A protein surface built largely of β-strands poses a chemical problem: a binder must cover its exposed nonpolar side chains while accommodating the polar groups among them. The target here was a DNA-binding protein from Polynucleobacter, and the binder was a helical minibinder of 68 residues. Nothing was measured in a laboratory; every structure and every effect was computed by a predictive model.

Target sequence: MSQEKQEHRLPSPISNPENTVFLEAAQNNQLVLKHCNACKEVHYYPRTICPHCGSDDTTWVNSDGVGEIYSYTVMRRGVEVPFAMAYVRLTEGISLLTHLTNCDFDSIRVGQKVKVIFQETQDGQKTHLFEPL

Starting binder: GKFFDFLRSIGFSEKEARRILRLKKRYKNYPKAAAEMYAIHGLLMENGLSEERMAKIMKAFEKFVNSQ

Computed backbone of the complex, before any changes:
């Protein structure tokens, strides 16, 4: 008797006034980052006020969603199915917390190159994940 | 409980640890370890912690879960 493959249930993102554009972009398979026009830095998590310099002169920019694994954890014990989380450093110079997918968890390495993908969570809102390049 | 004591042992203040416990309620439909992981990461996203501290916390939590 065959069964569907069980996968880790991705938590749905929680919307707030500062992340509406980020969540809308995710629905279109796009990663966007907040850029401060005053100090020229991008940042994550998206904020109305730049966390580096305090300016409110910020805009959204597209990211290619390419980076490398800075750190990771594979959760195996006390979970329904194993899943992997990682802190990924993007080529834009900032890092974000994400899930790793489409990979053998025993083969994950710090420094491994990854690219963003998007998958639906249980409420239909997409979230970013990363997979090996 | 053991999770609260763990959080305090790795440098979260009482206020931060209490916040993590509140965030954990958002994940009541997840197994305990997953809910705890997501709650920790939720607070870290709110506070904007450094990459280095994030990596240390992730490793410490892995050891905590494996010791239960």
């Amino acid at each position: 008797m065959s069964q569907e493959k069980q996968e880790h249930r991705l938590p749905s993102p929680i919307s707030n006034p500062e992340n509406t554009v980020f969540l809308e972009a995710a629905q279109n398979n796009q990663l966007v980052l907040k850029h401060c026009n005053a100090c020229k830095e991008v940042h994550y998590y998206p904020r109305t006020i730049c966390p580096h310099c305090g300016s409110d002169d910020t805009t959204w920019v597209n990211s290619d969603g390419v980076g490398e694994i800075y750190s990771y954890t594979v959760m195996r014990r006390g979970v329904e199915v194993p899943f992997a989380m990682a802190y990924v450093r993007l080529t834009e110079g900032i890092s974000l917390l994400t899930h790793l997918t489409n990979c053998d968890f025993d083969s994950i390495r710090v420094g491994q190159k990854v690219k963003v993908i998007f998958q639906e969570t249980q409420d239909g809102q997409k979230t970013h994940l990363f997979e090996p390049l | 409980g053991k999770f609260f004591d763990f959080l305090r042992s790795i440098g979260f203040s009482e206020k931060e640890a209490r916040r993590i416990l509140r965030l954990k309620k958002r994940y009541k439909n997840y197994p305990k370890a997953a809910a705890e992981m997501y709650a920790i990461h939720g607070l870290l996203m709110e506070n904007g912690l450094s990459e280095e501290r994030m990596a240390k916390i992730m490793k410490a939590f892995e050891k905590f879960v494996n010791s239960q």

In the starting model, the binder's third helix lay against target Met75, Phe83, Met85, Leu97 and His99. Its fourth helix ran past target Tyr70, Tyr87 and Thr73, and the preceding part of the chain, around binder Tyr30, met the target's N-terminal segment. This design was the first lead, and each trial mutated the current lead and was compared with it.

The first trial introduced V65T, and predicted engagement of the target persisted essentially unchanged. Binder Val65, in the fourth helix, had packed against target Arg77, whereas the similarly sized but more polar threonine only grazed Met75. The valine contact apparently contributed little.

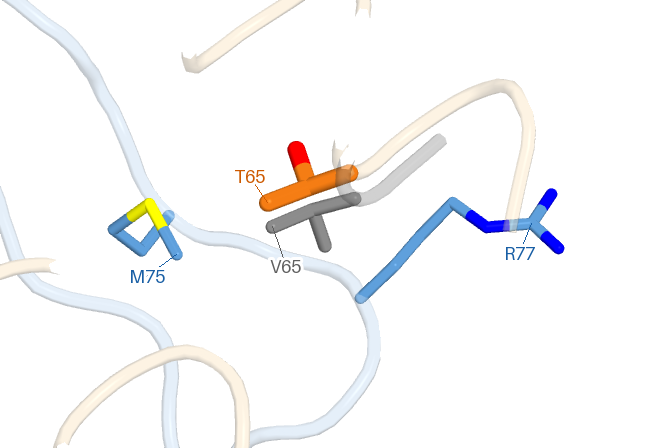
V65T beside target Met75 and Arg77, with the old side chain in gray, the new one in orange and target residues in blue. Each close-up shows one of several predicted models, with close polar atoms joined by dashes; some don't hold up in repeat predictions, and the text doesn't count them.

Carrying N29H, the binder was about unchanged in predicted binding. This loop residue hydrogen-bonded to target Arg9 through its own backbone, so histidine could preserve the bond despite having a different side chain.

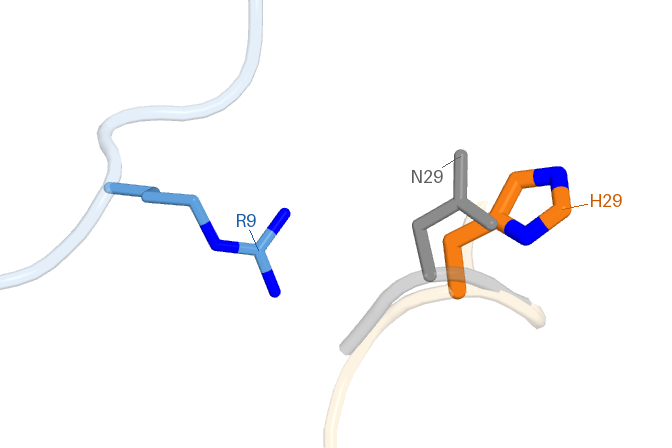
N29H with target Arg9.

As far as predicted binding went, M37E was severely detrimental. Binder Met37, in the third helix, had packed against target Thr73, Met75 and Met85. No reliable pose emerged for the variant, probably because a carboxylate is costly to remove from water and finds little compensation among methionines.

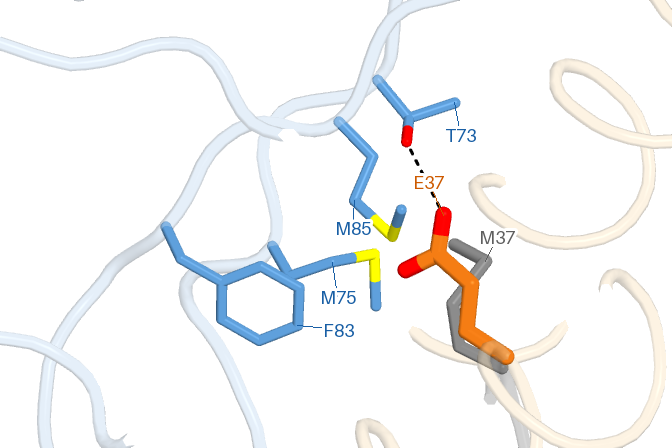
M37E with target Thr73, Met75, Phe83 and Met85.

With E52G, A55D and E62Q together in the fourth helix, the binder was expected to bind much like the current lead. Gly52 gave up a faint contact with target Tyr70, Asp55 settled against Ser71, and Gln62 merely brushed Thr73, Val74 and Met75, where glutamate had packed on Thr73. Small gains and losses may have cancelled.

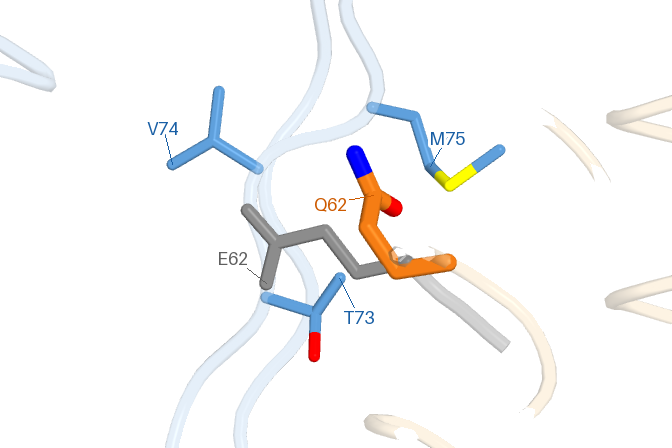
E62Q with target Thr73, Val74 and Met75.

Modelled engagement waned with M37F. The phenylalanine still met target Met75 and Met85 and also reached Leu97, but it left Thr73, and neighboring binder His41 lost Met85. Nonpolar character alone thus seemed insufficient at position 37, where a flexible chain may fit better than a rigid ring.

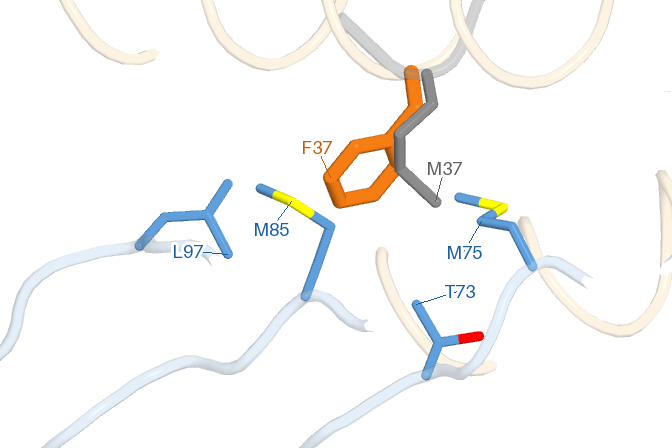
M37F with target Thr73, Met75, Met85 and Leu97.

E62N improved predicted binding, and the variant became the current lead. Asparagine kept the packing against target Thr73 and added a hydrogen bond to the backbone of Val74. The whole pose also shifted: binder Pro31 gained target Phe83, Ala33 gained Met75 and Met37 gained Leu97, while binder Asn29 and Tyr30 gave up their hydrogen bonds to Arg9. The benefit may have come from this closer seating on the nonpolar patch as much as from the new bond.

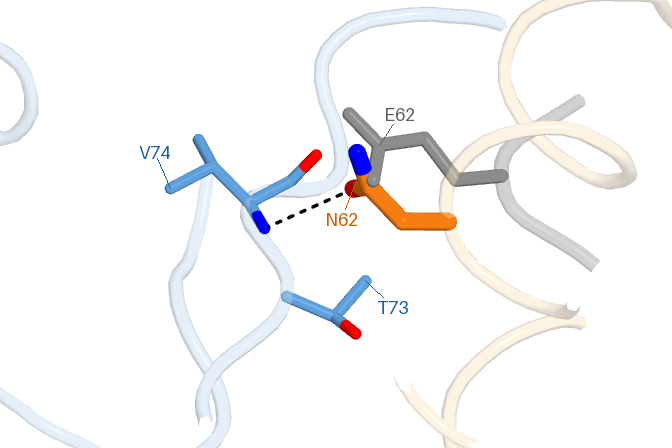
E62N with target Thr73 and Val74.

N29L was computed to be neutral. Leucine packed against target Pro11, which the asparagine now scarcely reached, but this extra contact at the rim of the site made no appreciable difference. The lead kept Asn29.

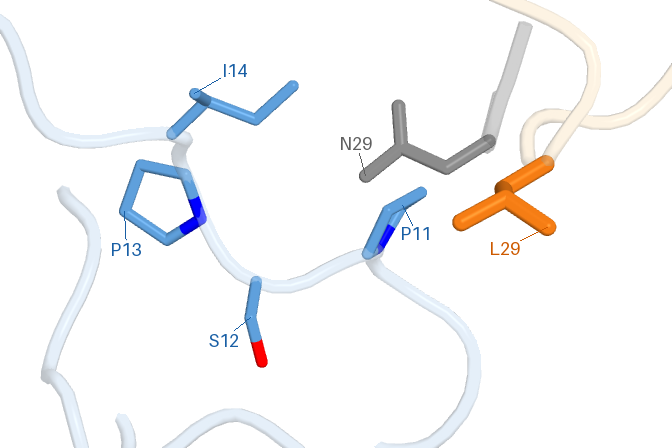
N29L with target Pro11, Ser12, Pro13 and Ile14.

Carrying E52L, the binder was predicted to bind worse than the current lead. Both side chains only skimmed target Tyr70, so local contacts did not explain the loss. The pose, however, slid back toward the target's N-terminal segment, surrendering the newly acquired packing on Phe83, Met75 and Leu97.

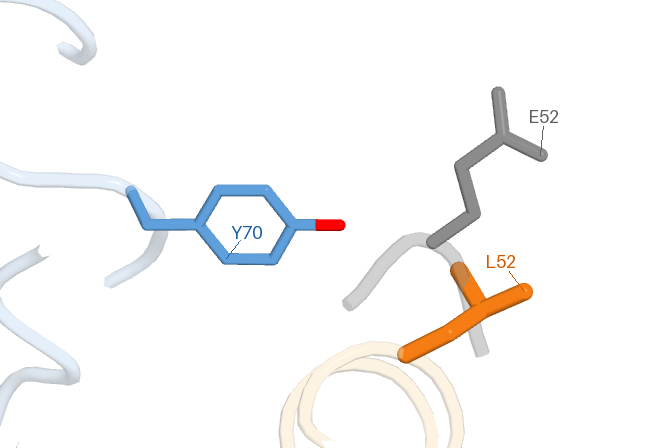
E52L with target Tyr70.

When N29A, A34L and N66I were combined, predicted engagement fell sharply. Ala29 made almost no contact. In the third helix, Ala34 had touched only target Phe83, whereas leucine also pressed against Pro11, Met85 and His99. Near the binder's C-terminus, Ile66 packed on target Arg77 but lacked the hydrogen bonds that Asn66 had made to it and to the Val74 backbone. Binder Pro31, Ala33 and Met37 also lost packing. Crowding at position 34 and the missing bonds were both plausible causes, but the trial could not separate them.

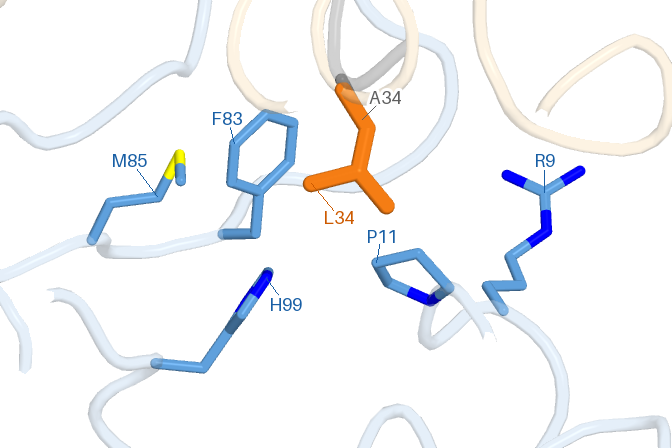
A34L with target Arg9, Pro11, Phe83, Met85 and His99, the old binder laid onto the new pose.

A variant bearing R26V, Y38M and M45P was greatly impaired in predicted binding, and it yielded no dependable pose. Binder Arg26 and Met45 had made little or no contact, while Tyr38 had packed on target Met85, Leu97 and His99 and hydrogen-bonded to the histidine. Proline lacks the amide hydrogen that a helix requires, so Pro45 may have disturbed the third helix, although no single mutation could be blamed.

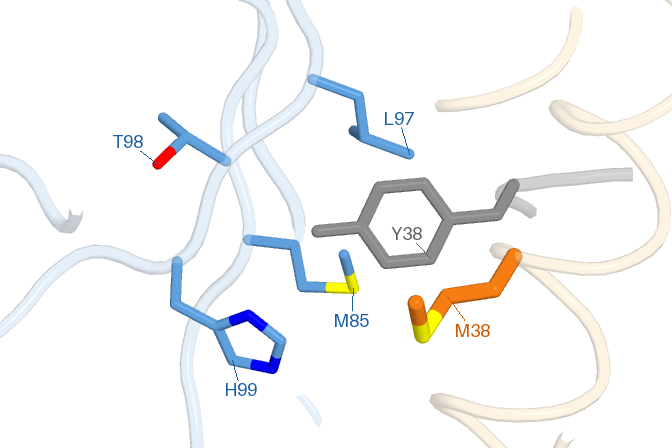
Y38M with target Met85, Leu97, Thr98 and His99.

For modelled binding, E51F was detrimental. Binder Glu51, early in the fourth helix, had formed a salt bridge with target Arg89 and a hydrogen bond with Ser95 while packing on Tyr70 and Tyr87. Phenylalanine retained the tyrosine contacts but could form neither polar interaction, and the pose drifted back toward Arg9. The carboxylate probably helped to fix the helix in position.

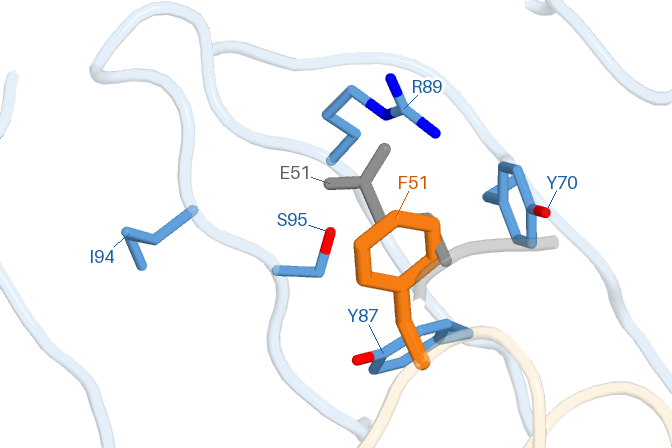
E51F with target Tyr70, Tyr87, Arg89, Ile94 and Ser95.

With H41Y, the binder was expected to bind better, and this variant became the current lead. Both rings packed against target Leu97 from the third helix, so no new partner accounted for the gain. The larger, less polar tyrosine may simply have covered the leucine more effectively.

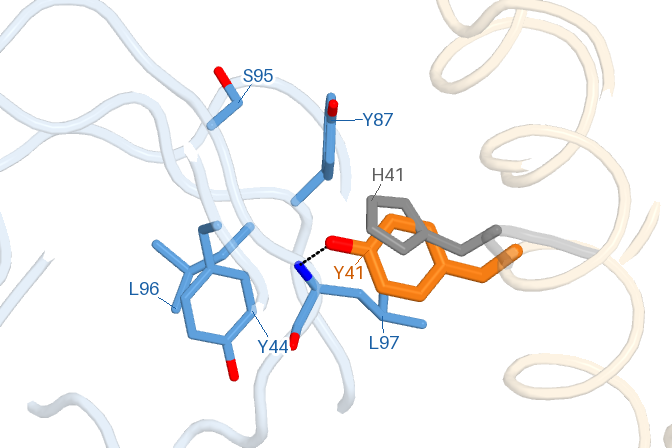
H41Y with target Tyr44, Tyr87, Ser95, Leu96 and Leu97.

Computed engagement dropped steeply with M54V. Binder Met54, in the fourth helix, had spanned target Tyr87 and Leu97. Valine reached only Tyr87, and binder Leu49 lost its own contact with that ring. The short, branched side chain likely left a gap in the nonpolar center of the interface.

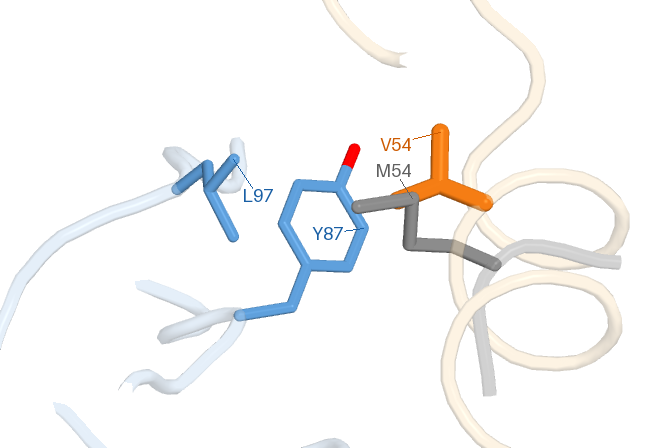
M54V with target Tyr87 and Leu97.

Carrying Y38M, G42D and N62E, the binder improved in predicted binding, and all three mutations passed into the current lead. Met38 only grazed target Met85 and Leu97 and lost the tyrosine's hydrogen bond to His99, while Asp42, like the glycine before it, made no lasting contact. The restored Glu62 kept both the Thr73 packing and the bond to the Val74 backbone, so that bond did not require asparagine. Elsewhere, binder Ala33 gained target Phe83 and Tyr41 gained Tyr87. The third helix may have settled more closely, but credit belonged to the set. Evidently Y38M was tolerable in this setting, unlike in its earlier combination.

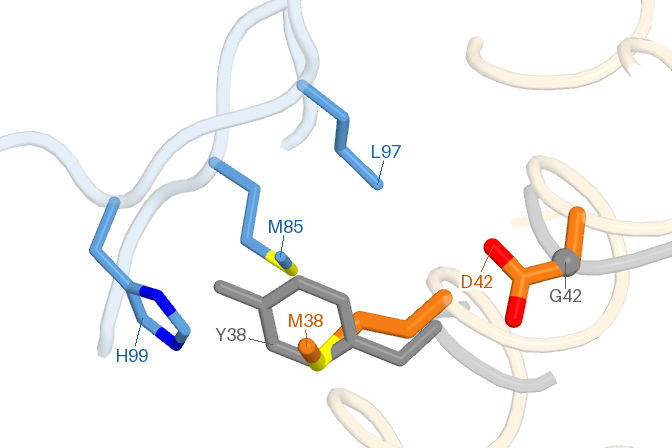
Y38M and G42D with target Met85, Leu97 and His99.

The combination of R26K, A34E and M45K was detrimental to predicted binding. Both lysines made only glancing contacts, with target Ile14 and Tyr45 respectively. Glu34 reached beyond the alanine's partner, Phe83, to pack on Pro11, Met85 and His99 and to hydrogen-bond with His8 and His99. In exchange, binder Asn29 lost target Pro11, Ala33 lost Phe83 and Met37 lost Leu97.

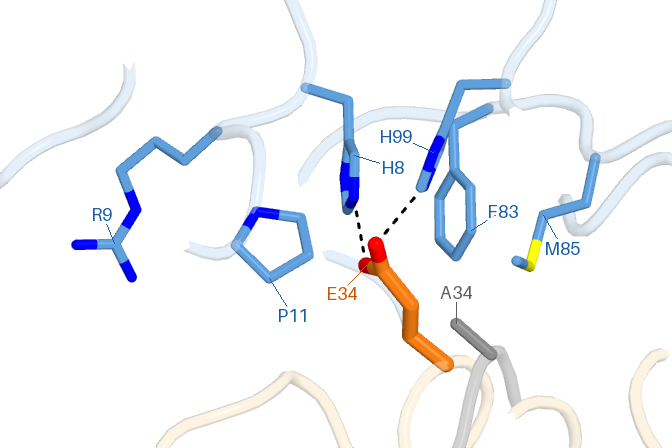
A34E with target His8, Arg9, Pro11, Phe83, Met85 and His99.

With F3Y, A34E and M45K, the binder was modelled to bind worse than the current lead. Position 3, in the first helix, stayed clear of the target, and Lys45 again only brushed Tyr45. Glu34 hydrogen-bonded to target His99, and the same neighboring contacts disappeared, casting suspicion on the mutations that the two variants shared.

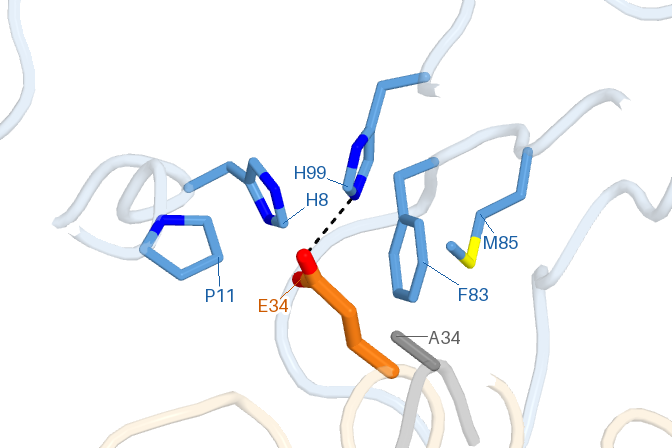
A34E with target His8, Pro11, Phe83, Met85 and His99.

With A34E alone, predicted engagement also waned. The glutamate bonded to target His8 and His99, yet binder Asn29, Ala33 and Met37 lost the same partners as before. This mutation was therefore sufficient to produce a loss. Since the variant containing Leu34 had also shed nearby packing, a larger side chain here probably propped the helix away from the target, and burying a charge may have added to the cost.

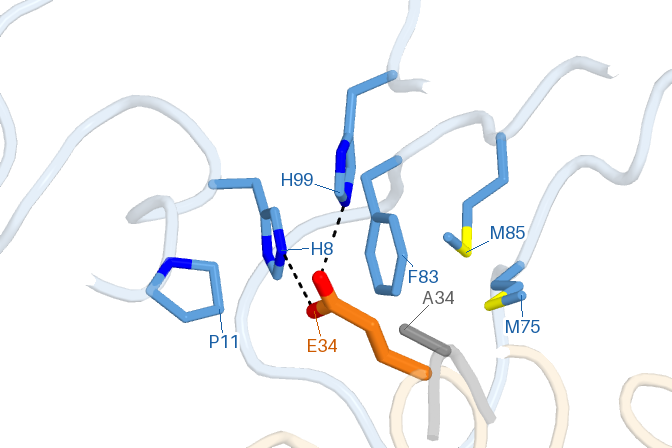
A34E with target His8, Pro11, Met75, Phe83, Met85 and His99.

The best design overall thus differed from the start by Y38M, H41Y and G42D, position 62 having returned to glutamate. It was predicted to bind far better than the starting binder, and its interface was modelled with confidence.

Final binder: GKFFDFLRSIGFSEKEARRILRLKKRYKNYPKAAAEMMAIYDLLMENGLSEERMAKIMKAFEKFVNSQ

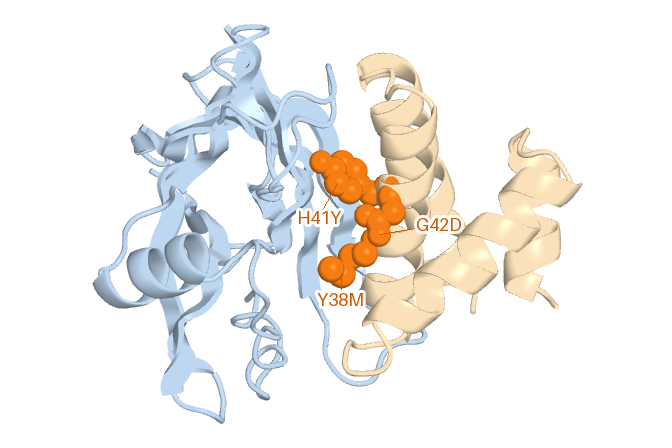
The whole final complex, with the target in pale blue, the binder in pale orange and side chains that differ from the start as orange spheres.

For this target, the predictions favored close nonpolar packing over Met75, Phe83, Met85, Tyr87 and Leu97. On the binder, that meant flexible methionines at positions 37 and 54, tyrosine at 41 and a small alanine at 34, with Ala33 and Met58 completing the modelled surface. Polar anchors flanked this center: Glu51 paired with target Arg89 and Ser95, while Asn66 and either asparagine or glutamate at 62 bonded to the target backbone around Val74. Binder positions 29 and 65 tolerated the single substitutions tried, and the starting hydrogen bonds to target Arg9 were dispensable.

The predictions argued against a carboxylate or a rigid ring at binder position 37, a short side chain at 54, a nonpolar replacement for Glu51, leucine at 52 and bulk or charge at 34. Proline within the third helix remained suspect, though it was never tried alone. Above all, they favored side chains that left their neighbors seated on the nonpolar patch over those that gained contacts of their own at their neighbors' expense.